The target is a winged helix-turn-helix transcriptional regulator from Pedobacter.

Target sequence: MEKTRNTQCIKELMNLRDSFDALNGKWKLPVLQYLFNRQDELNGFRKIAQGIEGISDKMLAKELRELEENNLIQKLCCEVSHSSIRYQISEHGKTTIPLIRTLVEWGRMHREVATNIIKKPS

Starting minibinder sequence: SLKKEIARTALAGLFFIDKTLIEHPQYLDELAAAKYKLVTFLHENSDVLFGDEDMDEEEVDLEVKLAYAIDDIYDIVVELEKKEDEDNSSNN

Here is the predicted structure of the unmutated complex.
Amino acid sequence: MEKTRNTQCIKELMNLRDSFDALNGKWKLPVLQYLFNRQDELNGFRKIAQGIEGISDKMLAKELRELEENNLIQKLCCEVSHSSIRYQISEHGKTTIPLIRTLVEWGRMHREVATNIIKKPS
Amino acid sequence: SLKKEIARTALAGLFFIDKTLIEHPQYLDELAAAKYKLVTFLHENSDVLFGDEDMDEEEVDLEVKLAYAIDDIYDIVVELEKKEDEDNSSNN
């Protein structure tokens, strides 16, 4: 029992750390969501930069590179006749979509709690 | 390294232009300027791209500049193909 619980705690901490290593930062999940919703479009750098409010070009370049390094997106190059360099969510990247949906719901609830804390008398 | 990725992407853009001109030699005037821009990009930034020392901020600036240049090349080709299709349709 104690050995099994210690093994499970170590495994859960390692899994949580791996998740942060792959998805850490303000913008990786918004980028994944953007690309998921536009899978049938040509998503070049300029289009993504314009489509995600508040992200800088330098930050977008960094986030796209890190997402590609973790195989969460693909940078599609050049088929002969009509290719552009564009970005597409990978099959592995799509596994983050249920997580994103959960985080959206939690964020809504969290904002409501934070707003009510400020308004409540002590 | 980021330097290697930038250089590889610029060369991929040059390769794309050359292959496009083999298939569509009529696009020469429009793509020649884009090709010159990529060659000039590699030449003017050779110290950063092929130097020994990492210059993280300058490398990110070049990465962004290159990303826009690549987008411009593909936008040129898409627009030229669209115009060509419209012209052929009006002749039929």
């Amino acid at each position: 029992m104690e050995k099994t619980r210690n093994t499970q705690c170590i495994k859960e901490l390692m899994n949580l750390r791996d998740s942060f290593d792959a998805l850490n930062g303000k913008w990786k999940l918004p980028v994944l969501q953007y690309l998921f919703n536009r899978q049938d479009e040509l998503n070049g750098f300029r289009k993504i930069a314009q489509g995600i409010e508040g992200i800088s070009d330098k930050m977008l370049a960094k986030e796209l590179r890190e997402l590609e390094e973790n195989n969460l997106i693909q940078k599609l190059c050049c088929e002969v006749s009509h290719s552009s360099i564009r970005y597409q969510i990978s099959e592995h990247g799509k596994t983050t979509i249920p997580l994103i949906r959960t985080l959206v719901e939690w964020g809504r609830m969290h904002r409501e709690v934070a707003t009510n804390i400020i308004k409540k008398p002590s | 390294s980021l330097k290697k990725e930038i250089a590889r992407t610029a060369l991929a853009g040059l390769f794309f232009i050359d292959k496009t001109l083999i298939e569509h030699p009529q696009y020469l005037d429009e793509l020649a300027a884009a090709k010159y821009k990529l060659v000039t990009f590699l030449h003017e930034n050779s110290d950063v791209l092929f130097g020994d020392e990492d210059m993280d901020e300058e490398e990110v600036d070049l990465e962004v500049k290159l990303a826009y240049a690549i987008d411009d090349i593909y936008d040129i080709v898409v627009e030229l193909e669209k115009k060509e299709d419209e012209d052929n349709s009006s002749n039929n």

Every structure and effect described here is predicted, and none rests on a binding measurement.

Round 1 makes the edits Glu63Asp and Ile70Val in the binder's third helix, and the calculation disfavors the pair. Asp63 keeps the salt bridge to target Arg65 but loses the packing that glutamate had against target Ala61. Val70 still touches target Ile85. Both side chains are a carbon smaller, so looser packing is plausible, though neither edit can be blamed alone. The starting design remains the parent, the design on which edits are made.

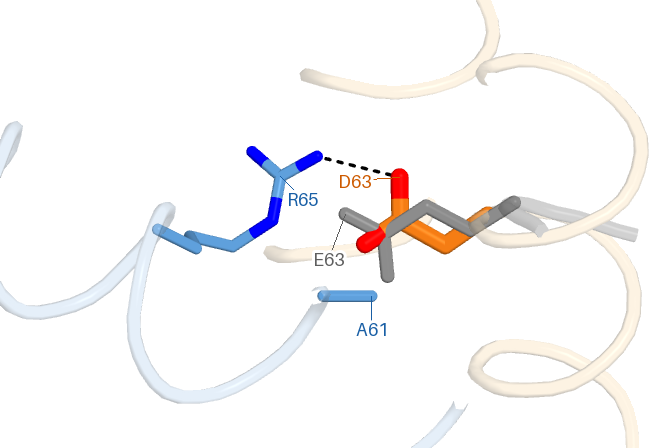
Glu63Asp beside target Ala61 and Arg65, with the old side chain in gray, the new one in orange and target residues in blue. Only one of the repeated predictions is pictured each time, with dashes for its possible hydrogen bonds; some don't hold up in repeat predictions, and the text doesn't count them.

Round 2, His24Gln in a binder loop, is predicted to strengthen binding. Neither residue holds a lasting contact with the target, so the effect seems indirect. Binder Ile70 moves from target Ile85 to Cys77, while binder Tyr74 leaves target Ser84 and gains a hydrogen bond to the backbone of target Cys78. The Gln24 variant becomes the parent.

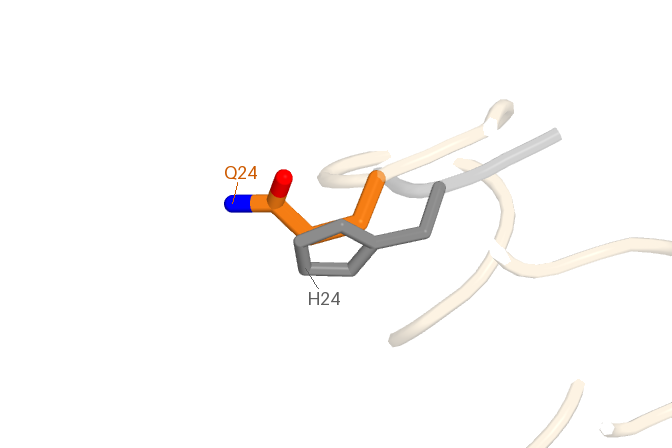
His24Gln, with no target residue near enough to draw.

Round 3 combines Lys19Arg in the first helix with Tyr74Phe in the third, and binding is predicted to weaken. Lys19 rests against target Val80, whereas arginine only grazes target Cys78. Tyr74 hydrogen-bonds to the backbone of target Leu76 and Cys78 and lies against Arg86. Phenylalanine, lacking the hydroxyl, settles against target Ser83, Ser84 and Ile85 instead. The lost hydrogen bonds may matter, but so may the edit at position 19.

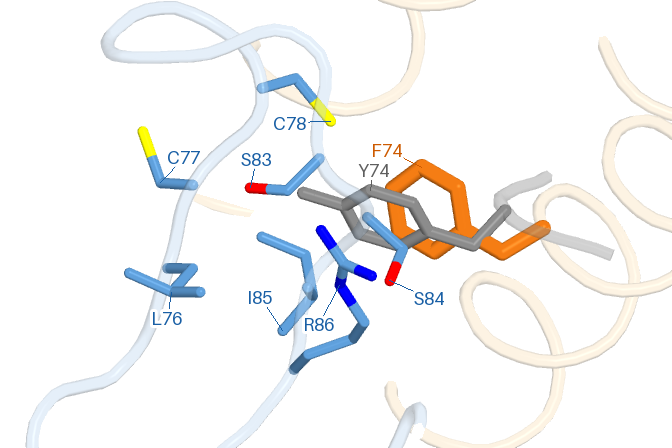
Tyr74Phe among target Leu76 to Cys78 and Ser83 to Arg86.

Round 4 puts Glu53Pro in a binder loop and is strongly disfavored by the calculation. Glu53 has no regular partner on the target, yet the variant cannot be placed reliably. Proline restricts the backbone and might distort the loop leading into the third helix, but the contacts offer no explanation.

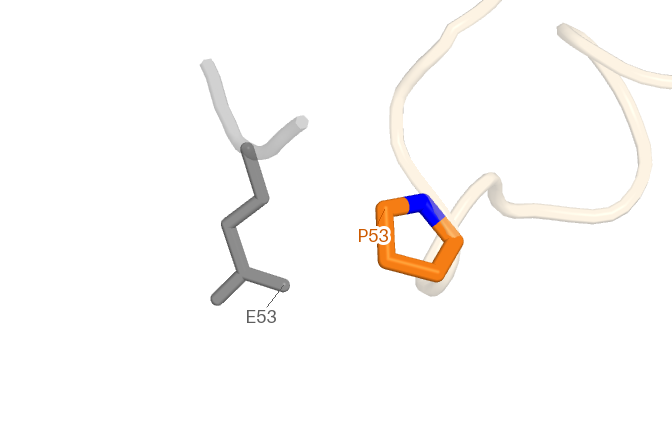
Glu53Pro, with the variant laid onto the parent's pose and no target residue close enough to show.

In round 5, Leu2Ala and Ile70Met together are predicted to weaken binding greatly. In the parent, Leu2 of the first helix leans on target Arg65, and Ile70 nestles against target Cys77, Cys78 and Arg86. The variant's position on the target is uncertain. Alanine removes nonpolar surface and methionine replaces a branched side chain with a flexible one, so either could loosen the fit.

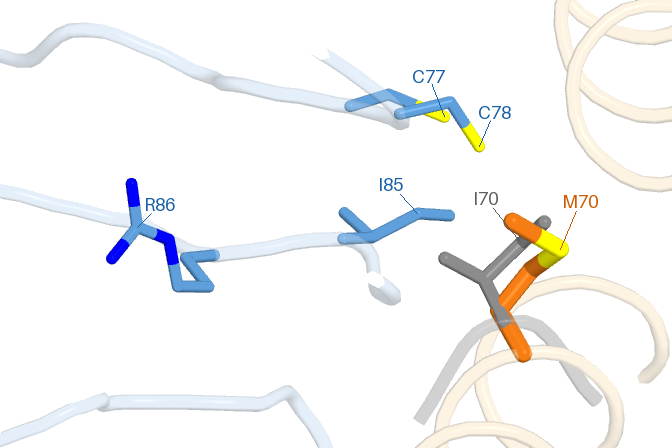
Ile70Met with target Cys77, Cys78, Ile85 and Arg86.

Round 6 pairs Phe16Tyr in the first helix with Glu63Gln, and the calculation strongly disfavors the result. Phe16 touches target Cys78 in the parent, and tyrosine adds a polar hydroxyl to that ring. Glutamine removes the charge that pairs Glu63 with target Arg65. Either change could be costly, but no dependable arrangement emerges in which to examine them.

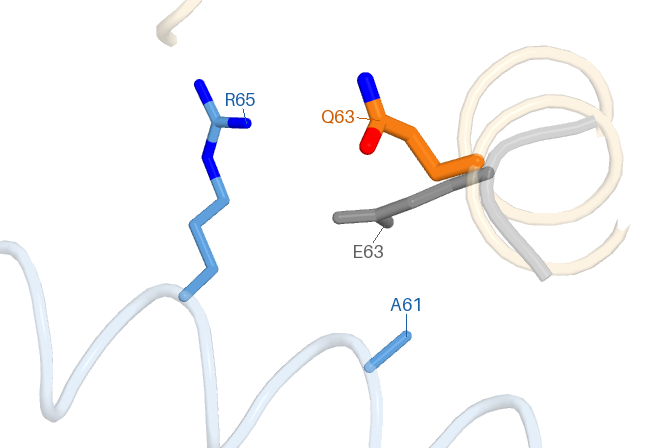
Glu63Gln next to target Ala61 and Arg65.

Round 7 brings Glu5Gln and Phe16Met to the first helix, and binding is predicted to weaken sharply. Gln5 removes a negative charge near target Glu68, which should help in principle, but Met16 loses the ring's contact with target Cys78. The binder shifts, giving up its Leu2 and Lys19 contacts and bringing its Glu53 near target Glu69. One like-charge pairing is thus exchanged for another, and new packing by binder Tyr36 and His43 apparently fails to compensate.

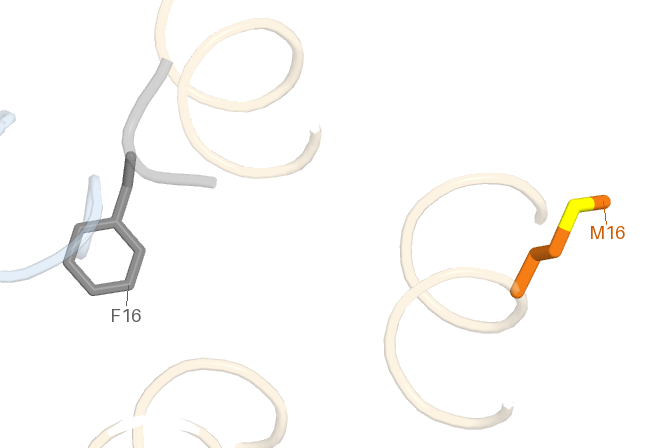
Phe16Met, with the parent binder laid onto the new pose and no target residue within drawing range.

The edit in round 8 is Asp47Lys, in the second helix, and it is heavily disfavored by the calculation. Asp47 makes no persistent target contact, and the variant has no trustworthy placement. The charge reversal may suit this lysine- and arginine-rich site poorly, although no contact demonstrates that.

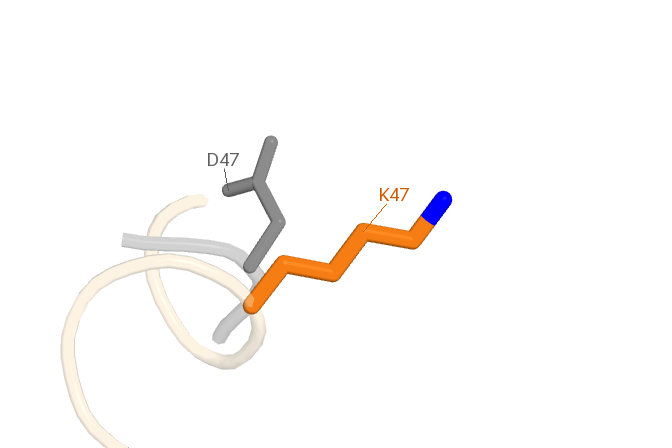
Asp47Lys, with no target residue close enough to appear.

Round 9, Thr20Ser in the first helix, is predicted to weaken binding. Neither side chain engages the target steadily, yet the binder repositions. Its Tyr36 and Val39 reach target Cys78 and its His43 meets target Lys75, while its Leu2 and Lys19 contacts disappear, along with the salt bridge from Asp61 to target Lys58. The contacts do not reveal why losing a methyl group does this.

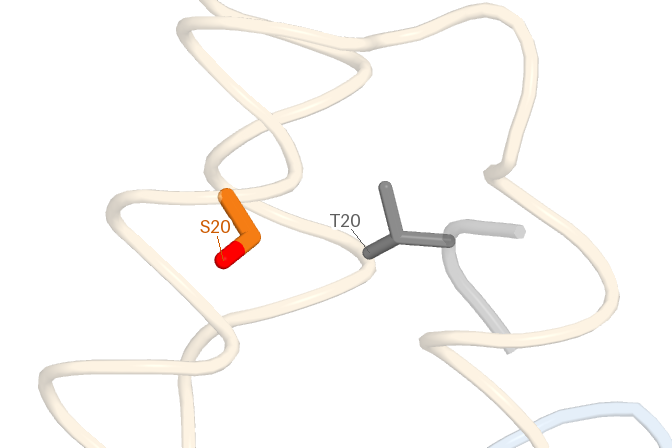
Thr20Ser, with the parent binder overlaid on the new pose and no target residue near enough to draw.

Round 10 tries Phe16Trp with Asp61Glu, a combination the calculation strongly disfavors. Tryptophan puts a bulkier ring where Phe16 meets target Cys78, and glutamate lengthens the third-helix side chain that pairs with target Lys58. Crowding or a misplaced charge is conceivable, but the modelled complex is too uncertain to tell.

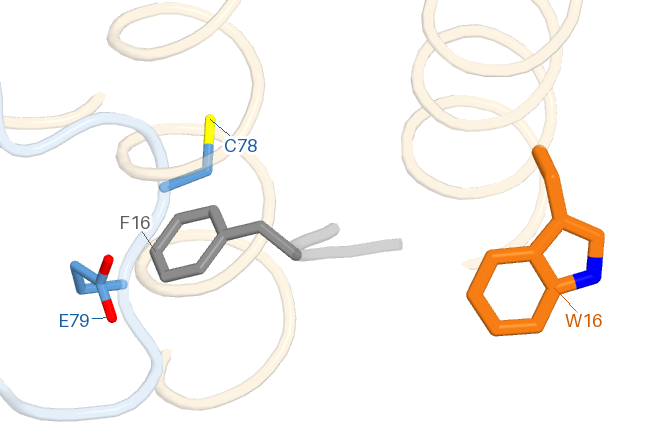
Phe16Trp near target Cys78 and Glu79, with the variant laid onto the parent's pose.

With Lys19Leu in round 11, binding is predicted to weaken greatly. Leucine might seem a natural partner for target Val80, but it fails to keep the contact that lysine makes, perhaps because it is shorter and branched. The binder also shifts, separating its Ile70 from target Cys77 and its Tyr74 from target Cys78 and Arg86.

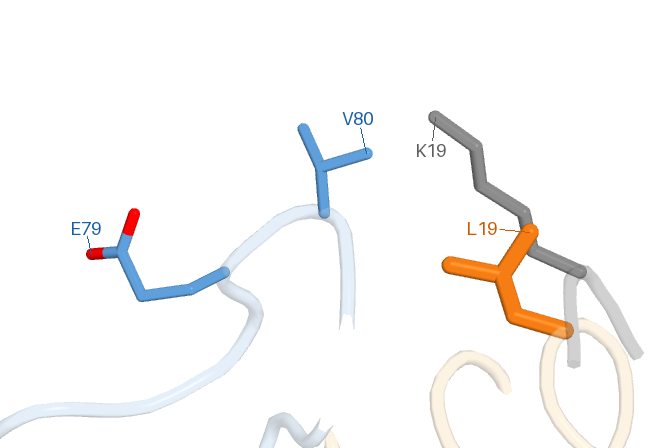
Lys19Leu with target Glu79 and Val80.

Round 12 introduces Glu5Asn, which is strongly disfavored by the calculation. Locally the chemistry looks attractive, since the like charge near target Glu68 is gone and Asn5 hydrogen-bonds to target Lys75. However, the binder moves, losing the Ile70 contact with target Cys77 and the Tyr74 hydrogen bond to target Cys78. Those losses may outweigh the local gain.

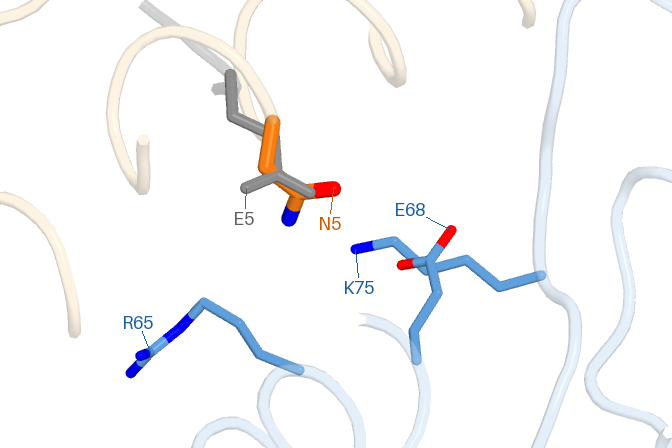
Glu5Asn with target Arg65, Glu68 and Lys75.

Leu2Trp, in round 13, is predicted to weaken binding severely. Leucine lies against target Arg65, whereas the tryptophan variant finds no convincing position on the target. The large ring may simply not fit there.

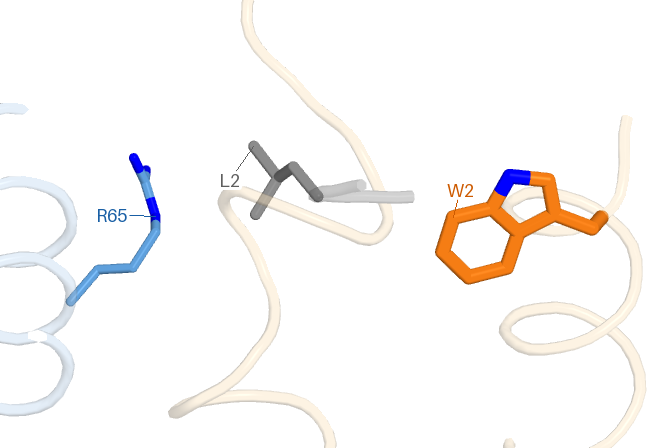
Leu2Trp beside target Arg65, with the variant overlaid on the parent's pose.

Round 14 makes Asp75Glu in the third helix, and the calculation disfavors it by a wide margin. The salt bridge to target Arg46 survives, but neighboring binder Tyr74 loses its hydrogen bond to the backbone of target Cys78 and now touches target Leu42. Accommodating the longer acid may disturb the adjacent fit, even with the charge preserved.

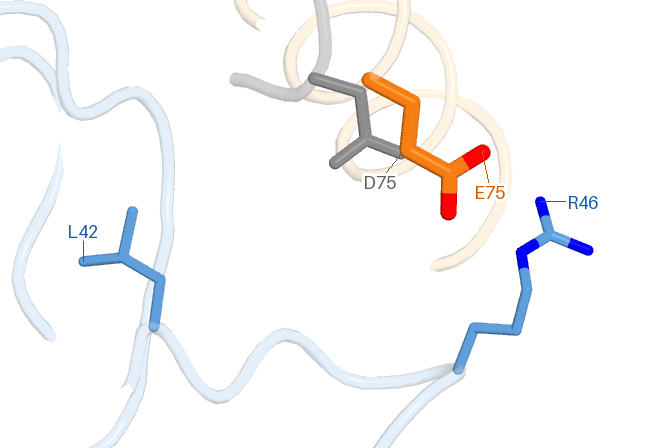
Asp75Glu with target Leu42 and Arg46.

Round 15 joins Phe16Met to Asp61Gln, and the pair is predicted to weaken binding. Met16 lets go of target Cys78, and neutral Gln61 cannot keep the salt bridge to target Lys58. The binder shifts so that its Lys35 reaches target Ser83 and its His43 reaches target Lys75. This apparently does not repay the losses, which include the Leu2 and Lys19 contacts.

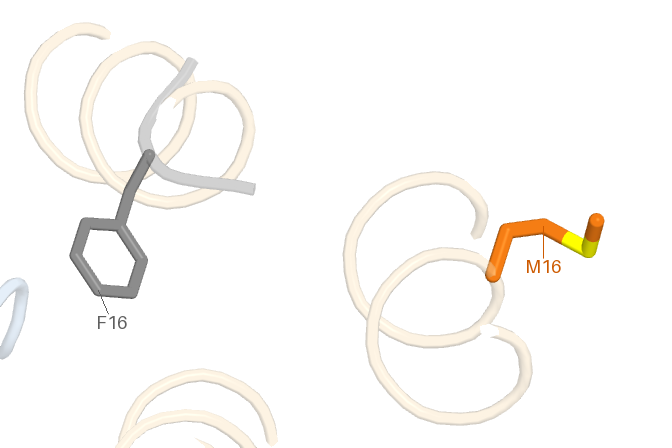
Phe16Met, with the parent binder superposed on the new pose and no target residue close enough to show.

Round 16 makes Lys35Asn and Tyr36His in the second helix, and the calculation strongly favors the pair. Neither original residue has a steady target contact in the parent. Now His36 lies against target Val80 and hydrogen-bonds to target Ser83, which Asn35 only brushes. The binder shifts, setting its Val39 against target Ser83 and Ile85 and its His43 against target Lys75, while surrendering the Leu2 and Lys19 contacts and the Asp61 salt bridge.

Histidine's compact, polar ring plausibly suits a target loop that offers both a valine and a serine, though the edits are not tested separately. The second helix also approaches the target in rounds 7, 9 and 15, so that movement alone seems insufficient. Both edits are kept.

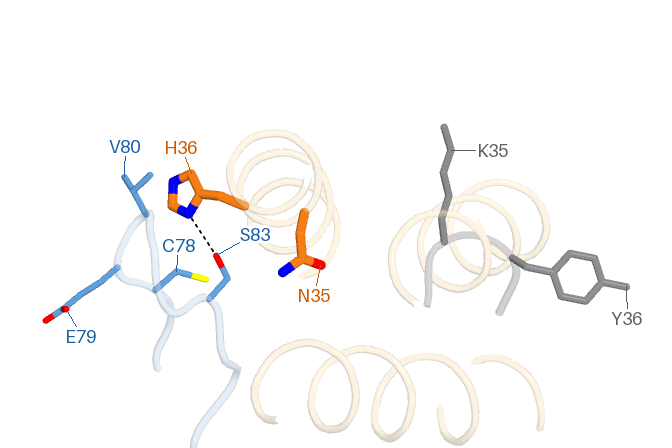
Tyr36His and Lys35Asn with target Cys78, Glu79, Val80 and Ser83, the parent binder laid onto the new pose.

The best design overall comes from round 16 and carries His24Gln, Lys35Asn and Tyr36His. It is predicted to bind far more strongly than the starting design, and its interface is modelled with confidence.

Final sequence: SLKKEIARTALAGLFFIDKTLIEQPQYLDELAAANHKLVTFLHENSDVLFGDEDMDEEEVDLEVKLAYAIDDIYDIVVELEKKEDEDNSSNN

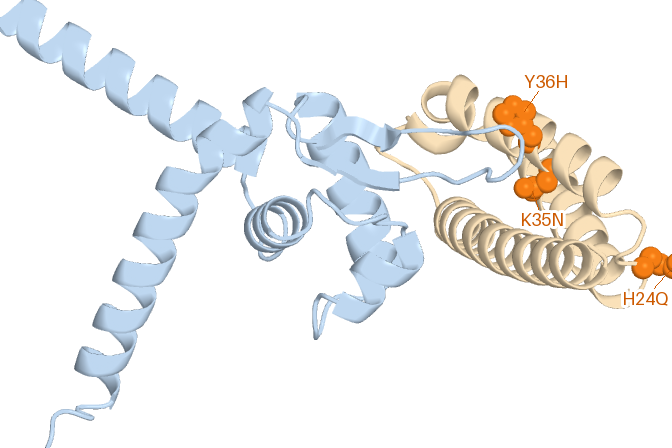
The whole final complex, with the target in pale blue, the binder in pale orange and side chains that differ from the start as orange spheres.

Against this target, the predictions favor a third helix with acidic side chains around a nonpolar center. Binder Glu57 pairs with target Lys58, Glu63 with target Arg65, and Asp72 and Asp75 with target Arg46, while Asp71 hydrogen-bonds to the backbone of target Phe45 and Arg46. Binder Val64, Ala67 and Tyr68 cover target Phe45, and Tyr68 also hydrogen-bonds to target Asp57. Most of these positions are never edited, so their roles rest on the modelled structure.

The predictions also favor holding the target's stretch from Lys75 to Ile85 with side chains that combine packing and hydrogen bonding. The binder's second helix supplies His36, Val39, His43 and Ser46, and its third supplies Ile70, Tyr74, Val78 and Glu81. Asn35 is favored in company with His36, and Gln24 appears to help from outside the interface.

The single edits to avoid, as computed before the second helix settles on the target, are tryptophan at binder position 2, asparagine at 5, leucine at 19, serine at 20, lysine at 47, proline at 53 and the longer acid at 75. Replacements of binder Phe16, Asp61, Glu63, Ile70 and Tyr74 are also disfavored, though tested only in paired edits. Since even conservative edits can reposition this binder, the predictions favor side chains that suit the fit of the whole interface as well as their nearest partner.